The target is the death on curing protein from Rhizobiaceae.

Target sequence: MPAEAIIKFNRQQVALTEENYALLFPEKLDGAIMRPQNSFYYDGNSDVVSLSVNLMLSVASAHAFEQGNKRTGFVSGYAFLLSNGYDIRADLLDSAYLGQAFTDLIKRVRTASEFEAILKANVFAV

Starting nanobody, numbered sequentially along the chain: QLQLVESGGGLVQAGGSLRLSCTASGSYQFMGWFRQGPGKEREFVAVIATDGGTTYYVDSVKGRFTISRDNAKNTLYLQMNSLKSEDTAVYYCAAIVVVDIGPTKYWGKGTRVTVSS

Predicted structure:
């Protein structure tokens, strides 16, 4: 996932809520992008859902942007799923459950494996 | 309000080409094309991120169809070449908006493509 794509996602997200756009720490964003890439290339992780969650959590937790870090993390992982031929079932997307589960993941109340299980049950090949 | 208007459908002979257009109002993270053939469920065709960098195609159209976007006009295109009878369908433009933690799809009315032999 290129940094430019993630930056554009953040600009879009903060514009929707009339929040200010700023990339405060470009080096933290670069680091967040490298974590899922390293998992794929060096750890042999080819699980698209697992890589998507790694990307979501890495971007959301990096705090590289002034606003919208959580939202940017989620949309970036969703873009990764779509680019690999997967989508998320609409009824999961329409519920507050996914949003709370992702918030719990960021706060470390829920493990990455638990969040991956929620997505895997609700992701389908397009 | 989100509005999607497709155009460019029609009757074409096998091996021919068509270009579909979709004009959209509003702000989206992704736009895409889906299709519904006679007696079939709606199926994915192609998607593009609004930055133009991320694309994906279903295998049955790879190398024949090209999705593209004119950001200045907020317009999505699908160039369909080497059309086959199995490409006959109503083609739907879709916009995908991710607000908070939830992508929502918005659909156009569809444009009919008929491929005859």
């Amino acid at each position: 996932m290129p940094a430019e794509a993630i930056i554009k996602f953040n600009r879009q997200q903060v514009a929707l809520t009339e929040e200010n756009y700023a990339l405060l720490f470009p080096e933290k964003l670069d680091g967040a992008i490298m974590r899922p890439q390293n998992s794929f290339y060096y750890d042999g992780n080819s699980d698209v859902v697992s890589l998507s969650v790694n990307l979501m959590l890495s971007v959301a937790s990096a705090h590289a942007f002034e606003q919208g870090n959580k939202r940017t993390g989620f949309v970036s992982g969703y873009a990764f799923l779509l680019s690999n031929g997967y989508d998320i079932r609409a009824d999961l997307l329409d519920s507050a459950y996914l949003g709370q589960a992702f918030t719990d993941l960021i706060k470390r109340v829920r493990t990455a494996s638990e969040f991956e299980a929620i997505l895997k049950a609700n992701v389908f090949a397009v | 309000q989100l509005q999607l208007v497709e155009s460019g459908g029609g009757l074409v002979q096998a091996g021919g080409s068509l270009r579909l257009s979709c004009t959209a109002s509003g702000s989206y993270q992704f736009m895409g094309w889906f299709r519904q053939g006679p007696g079939k469920e709606r199926e994915f065709v192609a998607v593009i991120a609004t930055d133009g960098g991320t694309t994906y195609y279903v295998d049955s159209v790879k190398g024949r169809f090209t999705i593209s976007r004119d950001n200045a006009k907020n317009t999505l295109y699908l160039q369909m070449n080497s059309l086959k009878s199995e490409d006959t369908a109503v083609y739907y433009c879709a916009a995908i908006v991710v607000v908070d933690i939830g992508p929502t799809k918005y659909w156009g009315k569809g444009t009919r493509v008929t491929v005859s032999s």

Every structure and binding outcome here is a computed prediction, not a measurement.

## Mutant 1: Q29Y

Problem: Is Q29Y, in the binder's CDR1 loop, predicted to be favourable or unfavourable for binding?

Solution: Unfavourable. The glutamine rests against V75 on a target helix, whereas the tyrosine cannot be placed with confidence. The bulky ring may lack a comfortable seat, though an uncertain pose explains little. The starting design remains the parent sequence.

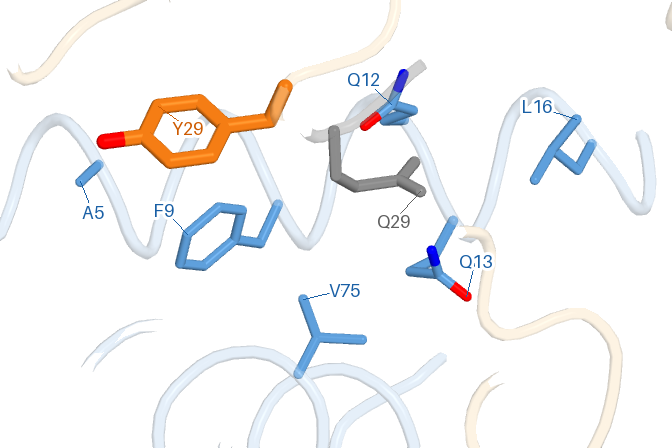
Q29Y, with the old side chain in gray, the new one in orange, and target residues including F9, Q12 and V75 in blue. Only one of the repeated predictions is pictured each time, with dashes for its possible hydrogen bonds; some don't hold up in repeat predictions, and the text doesn't count them.

## Mutant 2: G102R

Problem: How does the CDR3 mutant G102R stack up against the parent sequence on predicted binding?

Solution: Far ahead of it. The glycine only grazes target F74 and L93. Arginine hydrogen bonds to the backbone of target A90, L93 and D94 and lies against A90 and S95. Its long side chain ends in hydrogen bond donors, which probably suit the exposed carbonyls of this acidic stretch. G102R is carried forward.

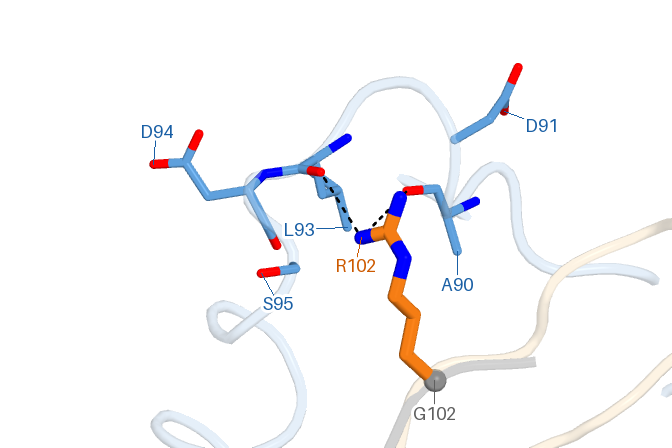
G102R beside target A90, D91, L93, D94 and S95.

## Mutant 3: D51I

Problem: What is D51I, in CDR2, expected to do to binding?

Solution: It impairs predicted binding. The aspartate lies against target K8. Isoleucine touches both K8 and Q12 on that helix, while binder T54 loses contact with target S83. A bulkier side chain may shift the loop at a cost that the added contact cannot repay. The binder keeps D51.

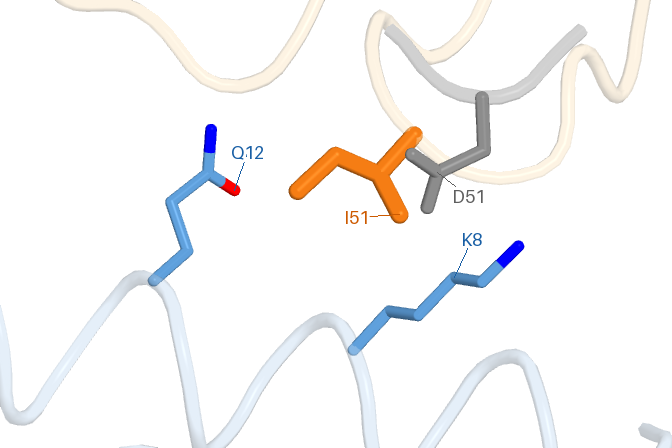
D51I with target K8 and Q12.

## Mutant 4: T50V

Problem: Is the neighbouring mutation T50V favourable or unfavourable for modelled binding?

Solution: Favourable. Threonine hydrogen bonds to target Q12. Valine, similar in shape but with a methyl replacing the hydroxyl, nestles against target K8, F9 and Q12. Binder Q29 also gains contact with target Q12 and V75, although binder T54 leaves target S83. Nonpolar packing on this helix seems worth more than the hydrogen bond. T50V joins the parent sequence.

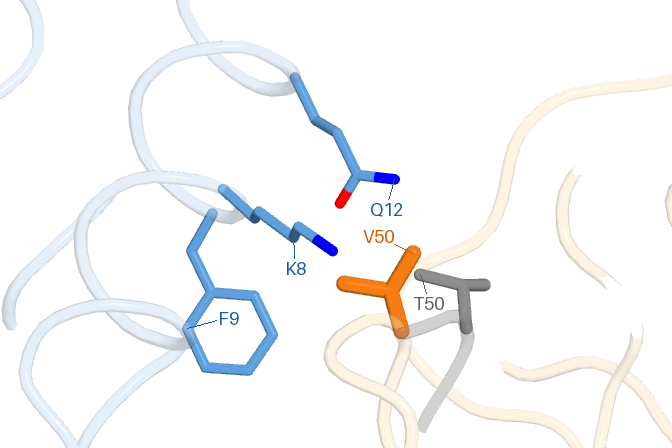
T50V with target K8, F9 and Q12.

## Mutant 5: Y28S/I101Y/P103A

Problem: Where does Y28S/I101Y/P103A, spanning CDR1 and CDR3, stand against the parent sequence on predicted binding?

Solution: Ahead of it. Binder position 28 keeps its backbone hydrogen bond to target Q12. Like isoleucine, the tyrosine at 101 meets target K70, R71, F74 and G99, but it exchanges target L98 for F102 and T103.

Proline at binder position 103 touches target F74, Y78 and A90. Alanine instead contacts target L93 and forms a hydrogen bond between their backbones, plausibly because it has the amide hydrogen that proline lacks. Binder R102 and T104 gain a contact and a hydrogen bond, respectively, with target D94, and binder A49 reaches target F9. In return, binder V98 leaves target Y78, and binder R102 loses its bond to target A90. No mutation can be credited alone, and all three are carried forward.

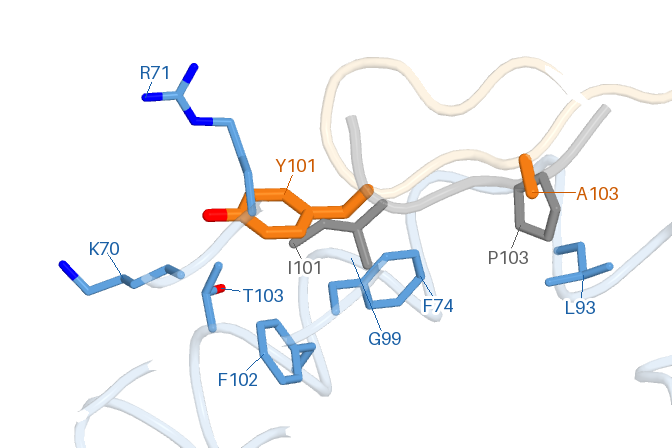
I101Y and P103A among target K70, R71, F74, L93, G99, F102 and T103.

## Mutant 6: V50E/T55G/R102S

Problem: What does V50E/T55G/R102S, in CDR2 and CDR3, do to computed binding?

Solution: It impairs it severely. The glutamate hydrogen bonds to target Q12 but gives up valine's contacts with target K8 and F9. Binder position 55 goes from brushing target S83 to having no steady partner. Where arginine lies along target D94, S95 and A96, serine only skims the surface. Binder Q29, A49 and T54 also lose contacts, though binder V98 regains target Y78. Lost packing at 50 and 102 is a likely cause, but the effects cannot be separated. The parent sequence stands.

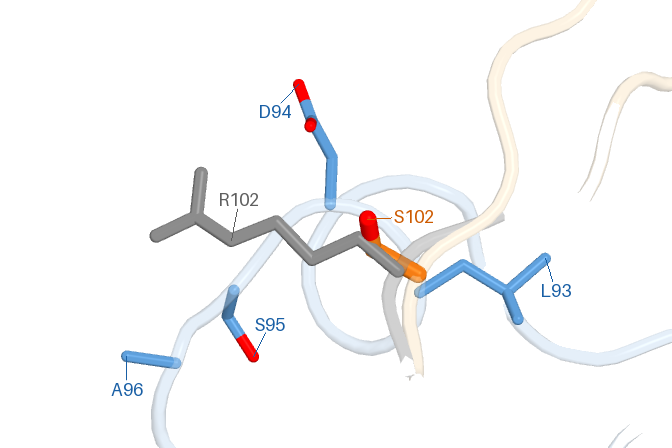
R102S beside target L93, D94, S95 and A96.

## Mutant 7: V50D

Problem: Would you expect V50D to be favourable or unfavourable for binding?

Solution: Unfavourable, by prediction. Aspartate keeps contact with target F9 and Q12 and hydrogen bonds to the latter, but loses target K8. As with threonine, a polar group bonded to Q12 does less well than valine. Stripping water from a carboxylate beside an aromatic ring is probably costly, and V50 stays.

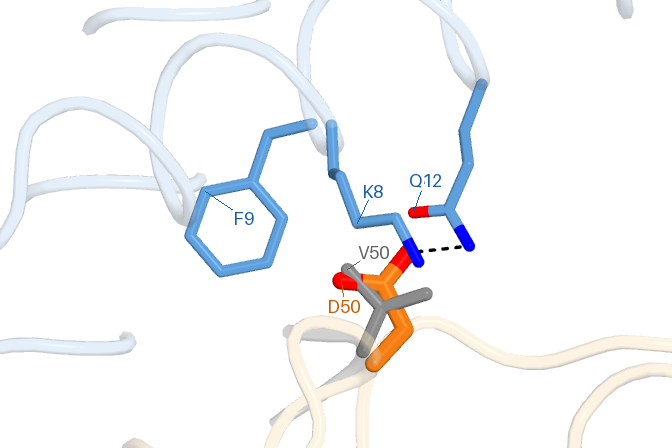
V50D with target K8, F9 and Q12.

## Mutant 8: D51R

Problem: How does D51R compare with the parent sequence on modelled binding?

Solution: It falls far behind. In the current parent sequence, the aspartate sits against target E4 and A5. Arginine lies farther along the helix, at K8 and Q12, and binder Q29 loses its hold on target F9 and Q12, hydrogen bond included. The long side chain may crowd CDR1, and a positive charge near target K8 could add to the cost. The mutation is dropped.

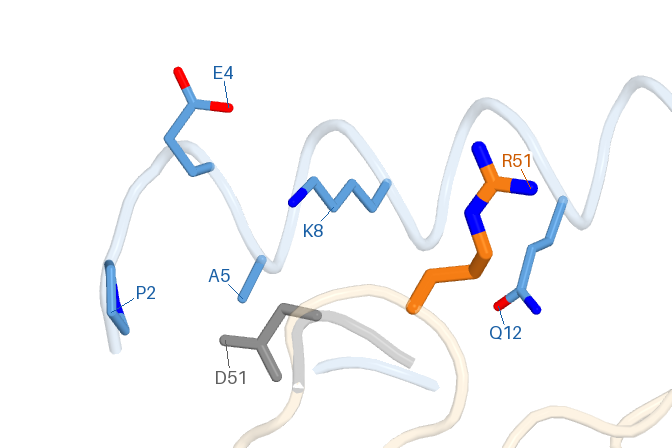
D51R with target P2, E4, A5, K8 and Q12.

## Mutant 9: V50L/Y56N/Y101F

Problem: What effect does V50L/Y56N/Y101F have on predicted binding?

Solution: It weakens it. Leucine meets the same target residues as valine. At the edge of CDR2, binder Y56 spreads over target S83, N84, G85 and V126, whereas asparagine keeps only S83 and adds a hydrogen bond to the target L82 backbone. Phenylalanine at 101 loses target T103, and binder S27 replaces S28 in bonding to target Q12. Losing the broad ring at 56 may matter, but this mutant does not isolate it. None of the three is kept.

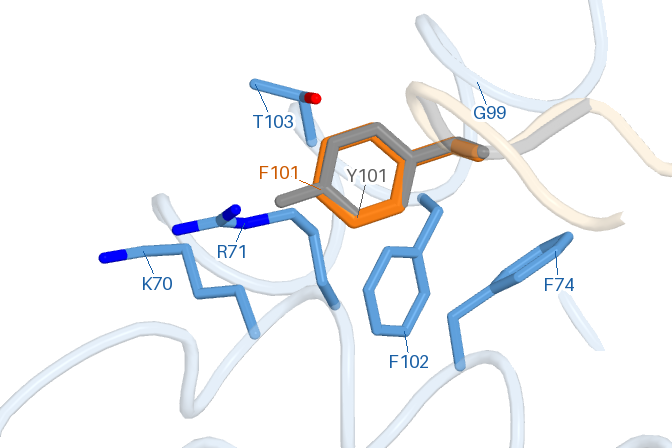
Y101F among target K70, R71, F74, G99, F102 and T103.

## Mutant 10: F30I

Problem: Is F30I, in CDR1, favourable or unfavourable for computed binding?

Solution: Neither; it looks neutral. Phenylalanine covers a hydrophobic patch formed by target F9, V75, Y78, A79 and L82. Isoleucine retains Y78, A79 and L82, and binder A103 picks up target Y78. A smaller nonpolar side chain apparently covers enough of the patch. With no clear gain, F30 remains.

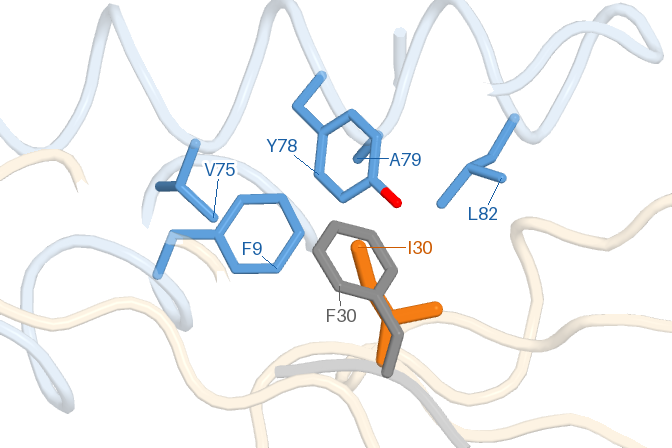
F30I against target F9, V75, Y78, A79 and L82.

## Mutant 11: D51E

Problem: How does D51E stack up against the parent sequence on predicted binding?

Solution: Behind it. Glutamate trades target E4 and A5 for K8 and Q12. Binder Q29 loses its hydrogen bond to target Q12 and its contacts with target F9 and V75. The charge is unchanged, so size is the likelier explanation: isoleucine, arginine and glutamate differ in chemistry, yet all are larger than aspartate, reach target Q12 and fare worse. D51 is retained.

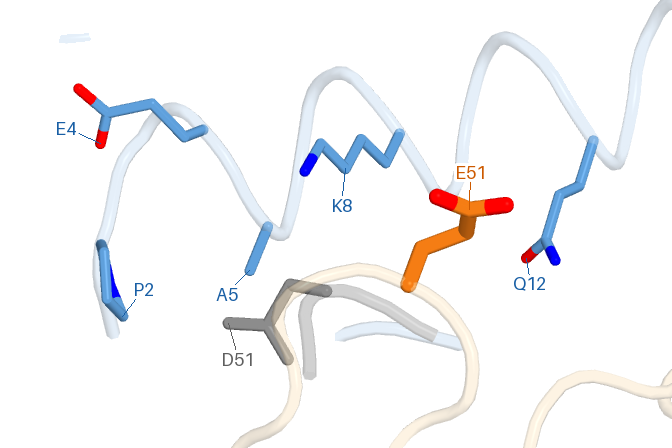
D51E with target P2, E4, A5, K8 and Q12.

## Mutant 12: Y101L

Problem: What does Y101L, in CDR3, do to modelled binding?

Solution: It leaves it about unchanged. Leucine holds on to target K70, R71, F74 and G99 while giving up target F102 and T103. The tyrosine's extra reach across these helices therefore seems to add little, and an aromatic ring appears optional. The parent sequence keeps Y101.

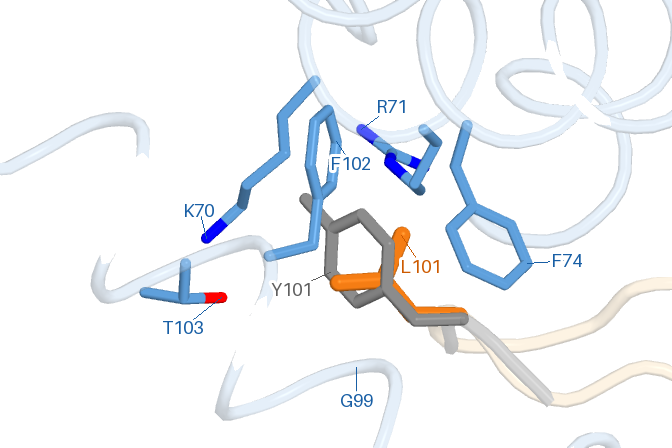
Y101L among target K70, R71, F74, G99, F102 and T103.

## Mutant 13: T104H

Problem: Is T104H, later in CDR3, predicted to help or hinder binding?

Solution: Neither; it looks neutral. Threonine both leans on target D94 and hydrogen bonds to it, and histidine preserves only the bond. Either side chain can donate a hydrogen bond, which may be enough beside this acidic loop residue. T104 stays.

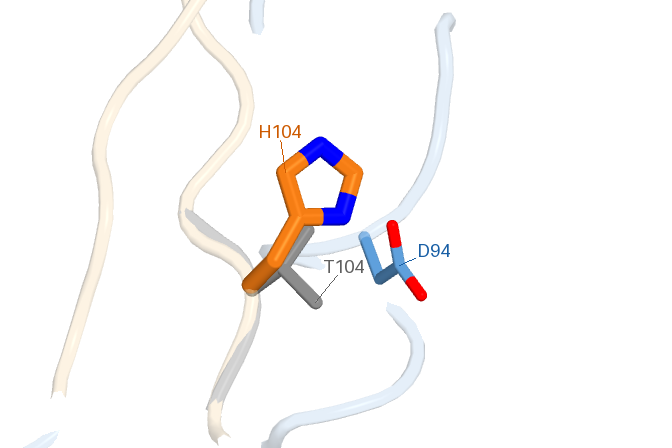
T104H beside target D94.

## Mutant 14: T55H

Problem: Where does the CDR2 mutant T55H stand against the parent sequence on computed binding?

Solution: Roughly level. Threonine and histidine each make only glancing contact with target S83. The position lies at the rim of the interface, where a change of side chain probably has little to act on. The parent sequence is unchanged.

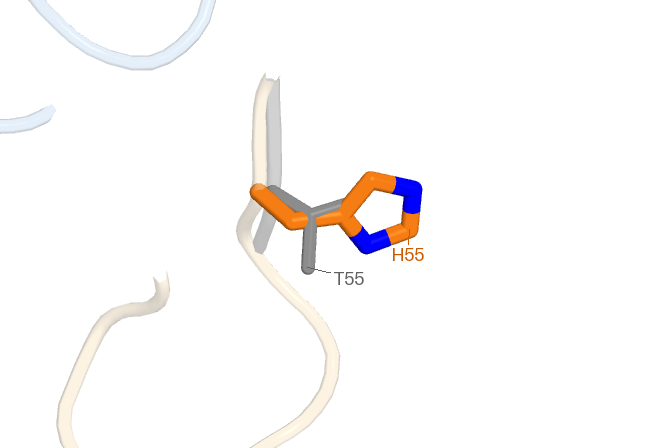
T55H, with no target residue near enough to be drawn.

## Mutant 15: S28D/A49V/R102E

Problem: What does S28D/A49V/R102E, with a mutation in each CDR, do to predicted binding?

Solution: It impairs it greatly. Binder position 28 keeps its backbone bond to target Q12, and position 49 moves from target F9 to A79, L82 and S83. Glutamate at 102 retains only target S95 from arginine's contacts and puts a negative charge close to target D94. Binder Q29 loses contacts, while V50 and V98 gain some and D51 forms a salt bridge with target K8. Repulsion from target D94 is a plausible cause, though the other mutations may contribute. All three are discarded.

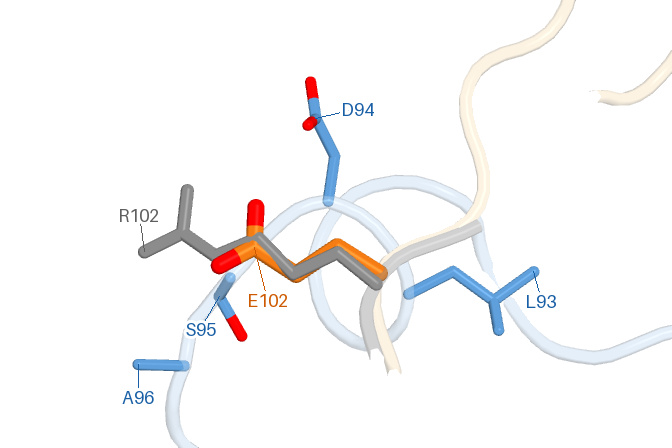
R102E beside target L93, D94, S95 and A96.

## Mutant 16: Q29T/Y56N/V98S

Problem: Is Q29T/Y56N/V98S favourable or unfavourable for modelled binding?

Solution: Unfavourable. Threonine at 29 still bonds to target Q12 and touches V75, but loses target F9. Asparagine at 56 again bonds to the target L82 backbone while giving up N84, G85 and V126. In CDR3, serine at 98 keeps the backbone bond to target Q13 but lacks valine's contacts with target F74 and V75. Nearby contacts also shift, with binder F30 leaving target F9 and binder V50 leaving target K8. Together the smaller side chains probably bury less surface, though none can be blamed alone. The parent sequence stands.

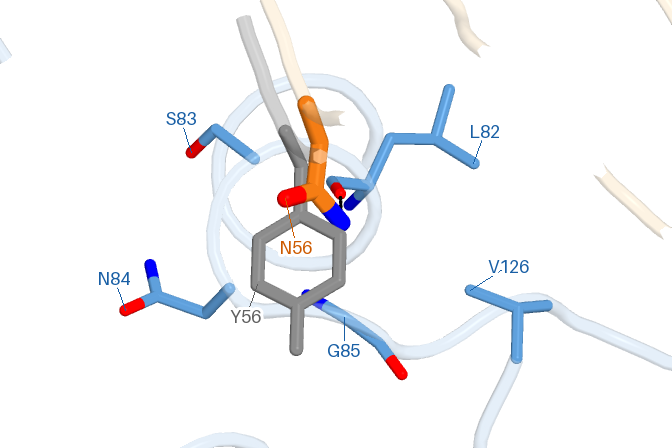
Y56N with target L82, S83, N84, G85 and V126.

## Mutant 17: A103I

Problem: How does the CDR3 mutant A103I compare with the parent sequence on predicted binding?

Solution: Roughly level. Isoleucine adds contact with target F74 and Y78 and still touches L93, but alanine's backbone hydrogen bond is gone. Binder R102 and T104 let go of target D94, while R102 bonds to the target S95 backbone and binder V99 reaches target L16. The gains and losses appear to cancel, so A103 remains.

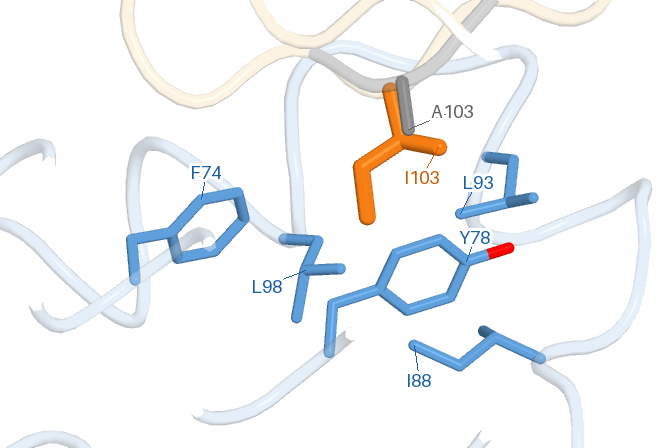
A103I among target F74, Y78, I88, L93 and L98.

## What the predictions favour

The best design of the series is mutant 5, which carries Y28S/T50V/I101Y/G102R/P103A relative to the start. It is predicted to bind far better than the starting nanobody, and its interface is modelled with confidence.

Final sequence: QLQLVESGGGLVQAGGSLRLSCTASGSSQFMGWFRQGPGKEREFVAVIAVDGGTTYYVDSVKGRFTISRDNAKNTLYLQMNSLKSEDTAVYYCAAIVVVDYRATKYWGKGTRVTVSS

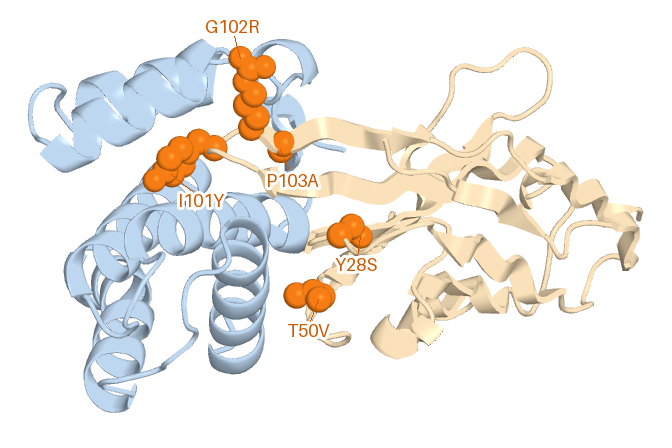
The whole final complex, with the target in pale blue, the binder in pale orange and the side chains that differ from the start as orange spheres.

Along the target's stretch from L93 to A96, the predictions favour arginine at binder position 102, the largest gain from a single mutation. Beside it, binder A103 pairs with the target L93 backbone, threonine or histidine at 104 bonds to target D94, and binder K105 forms a salt bridge with target D87. Isoleucine does about as well at 103 through different contacts.

On the target's helices, the predictions favour nonpolar surface: valine at binder position 50 against target F9, phenylalanine or isoleucine at 30 over target Y78 and L82, and tyrosine or leucine at 101 against target F74. Binder Y56, I96 and V98 extend the packing, while Q29 and the backbone at 28 and 98 supply hydrogen bonds to target Q12 and Q13.

The predictions argue against larger replacements for binder D51, whatever their charge, against threonine or aspartate at 50, and against tyrosine at 29. Serine or glutamate at 102, asparagine at 56 and serine at 98 also look best avoided, with less certainty because each appears only alongside other mutations.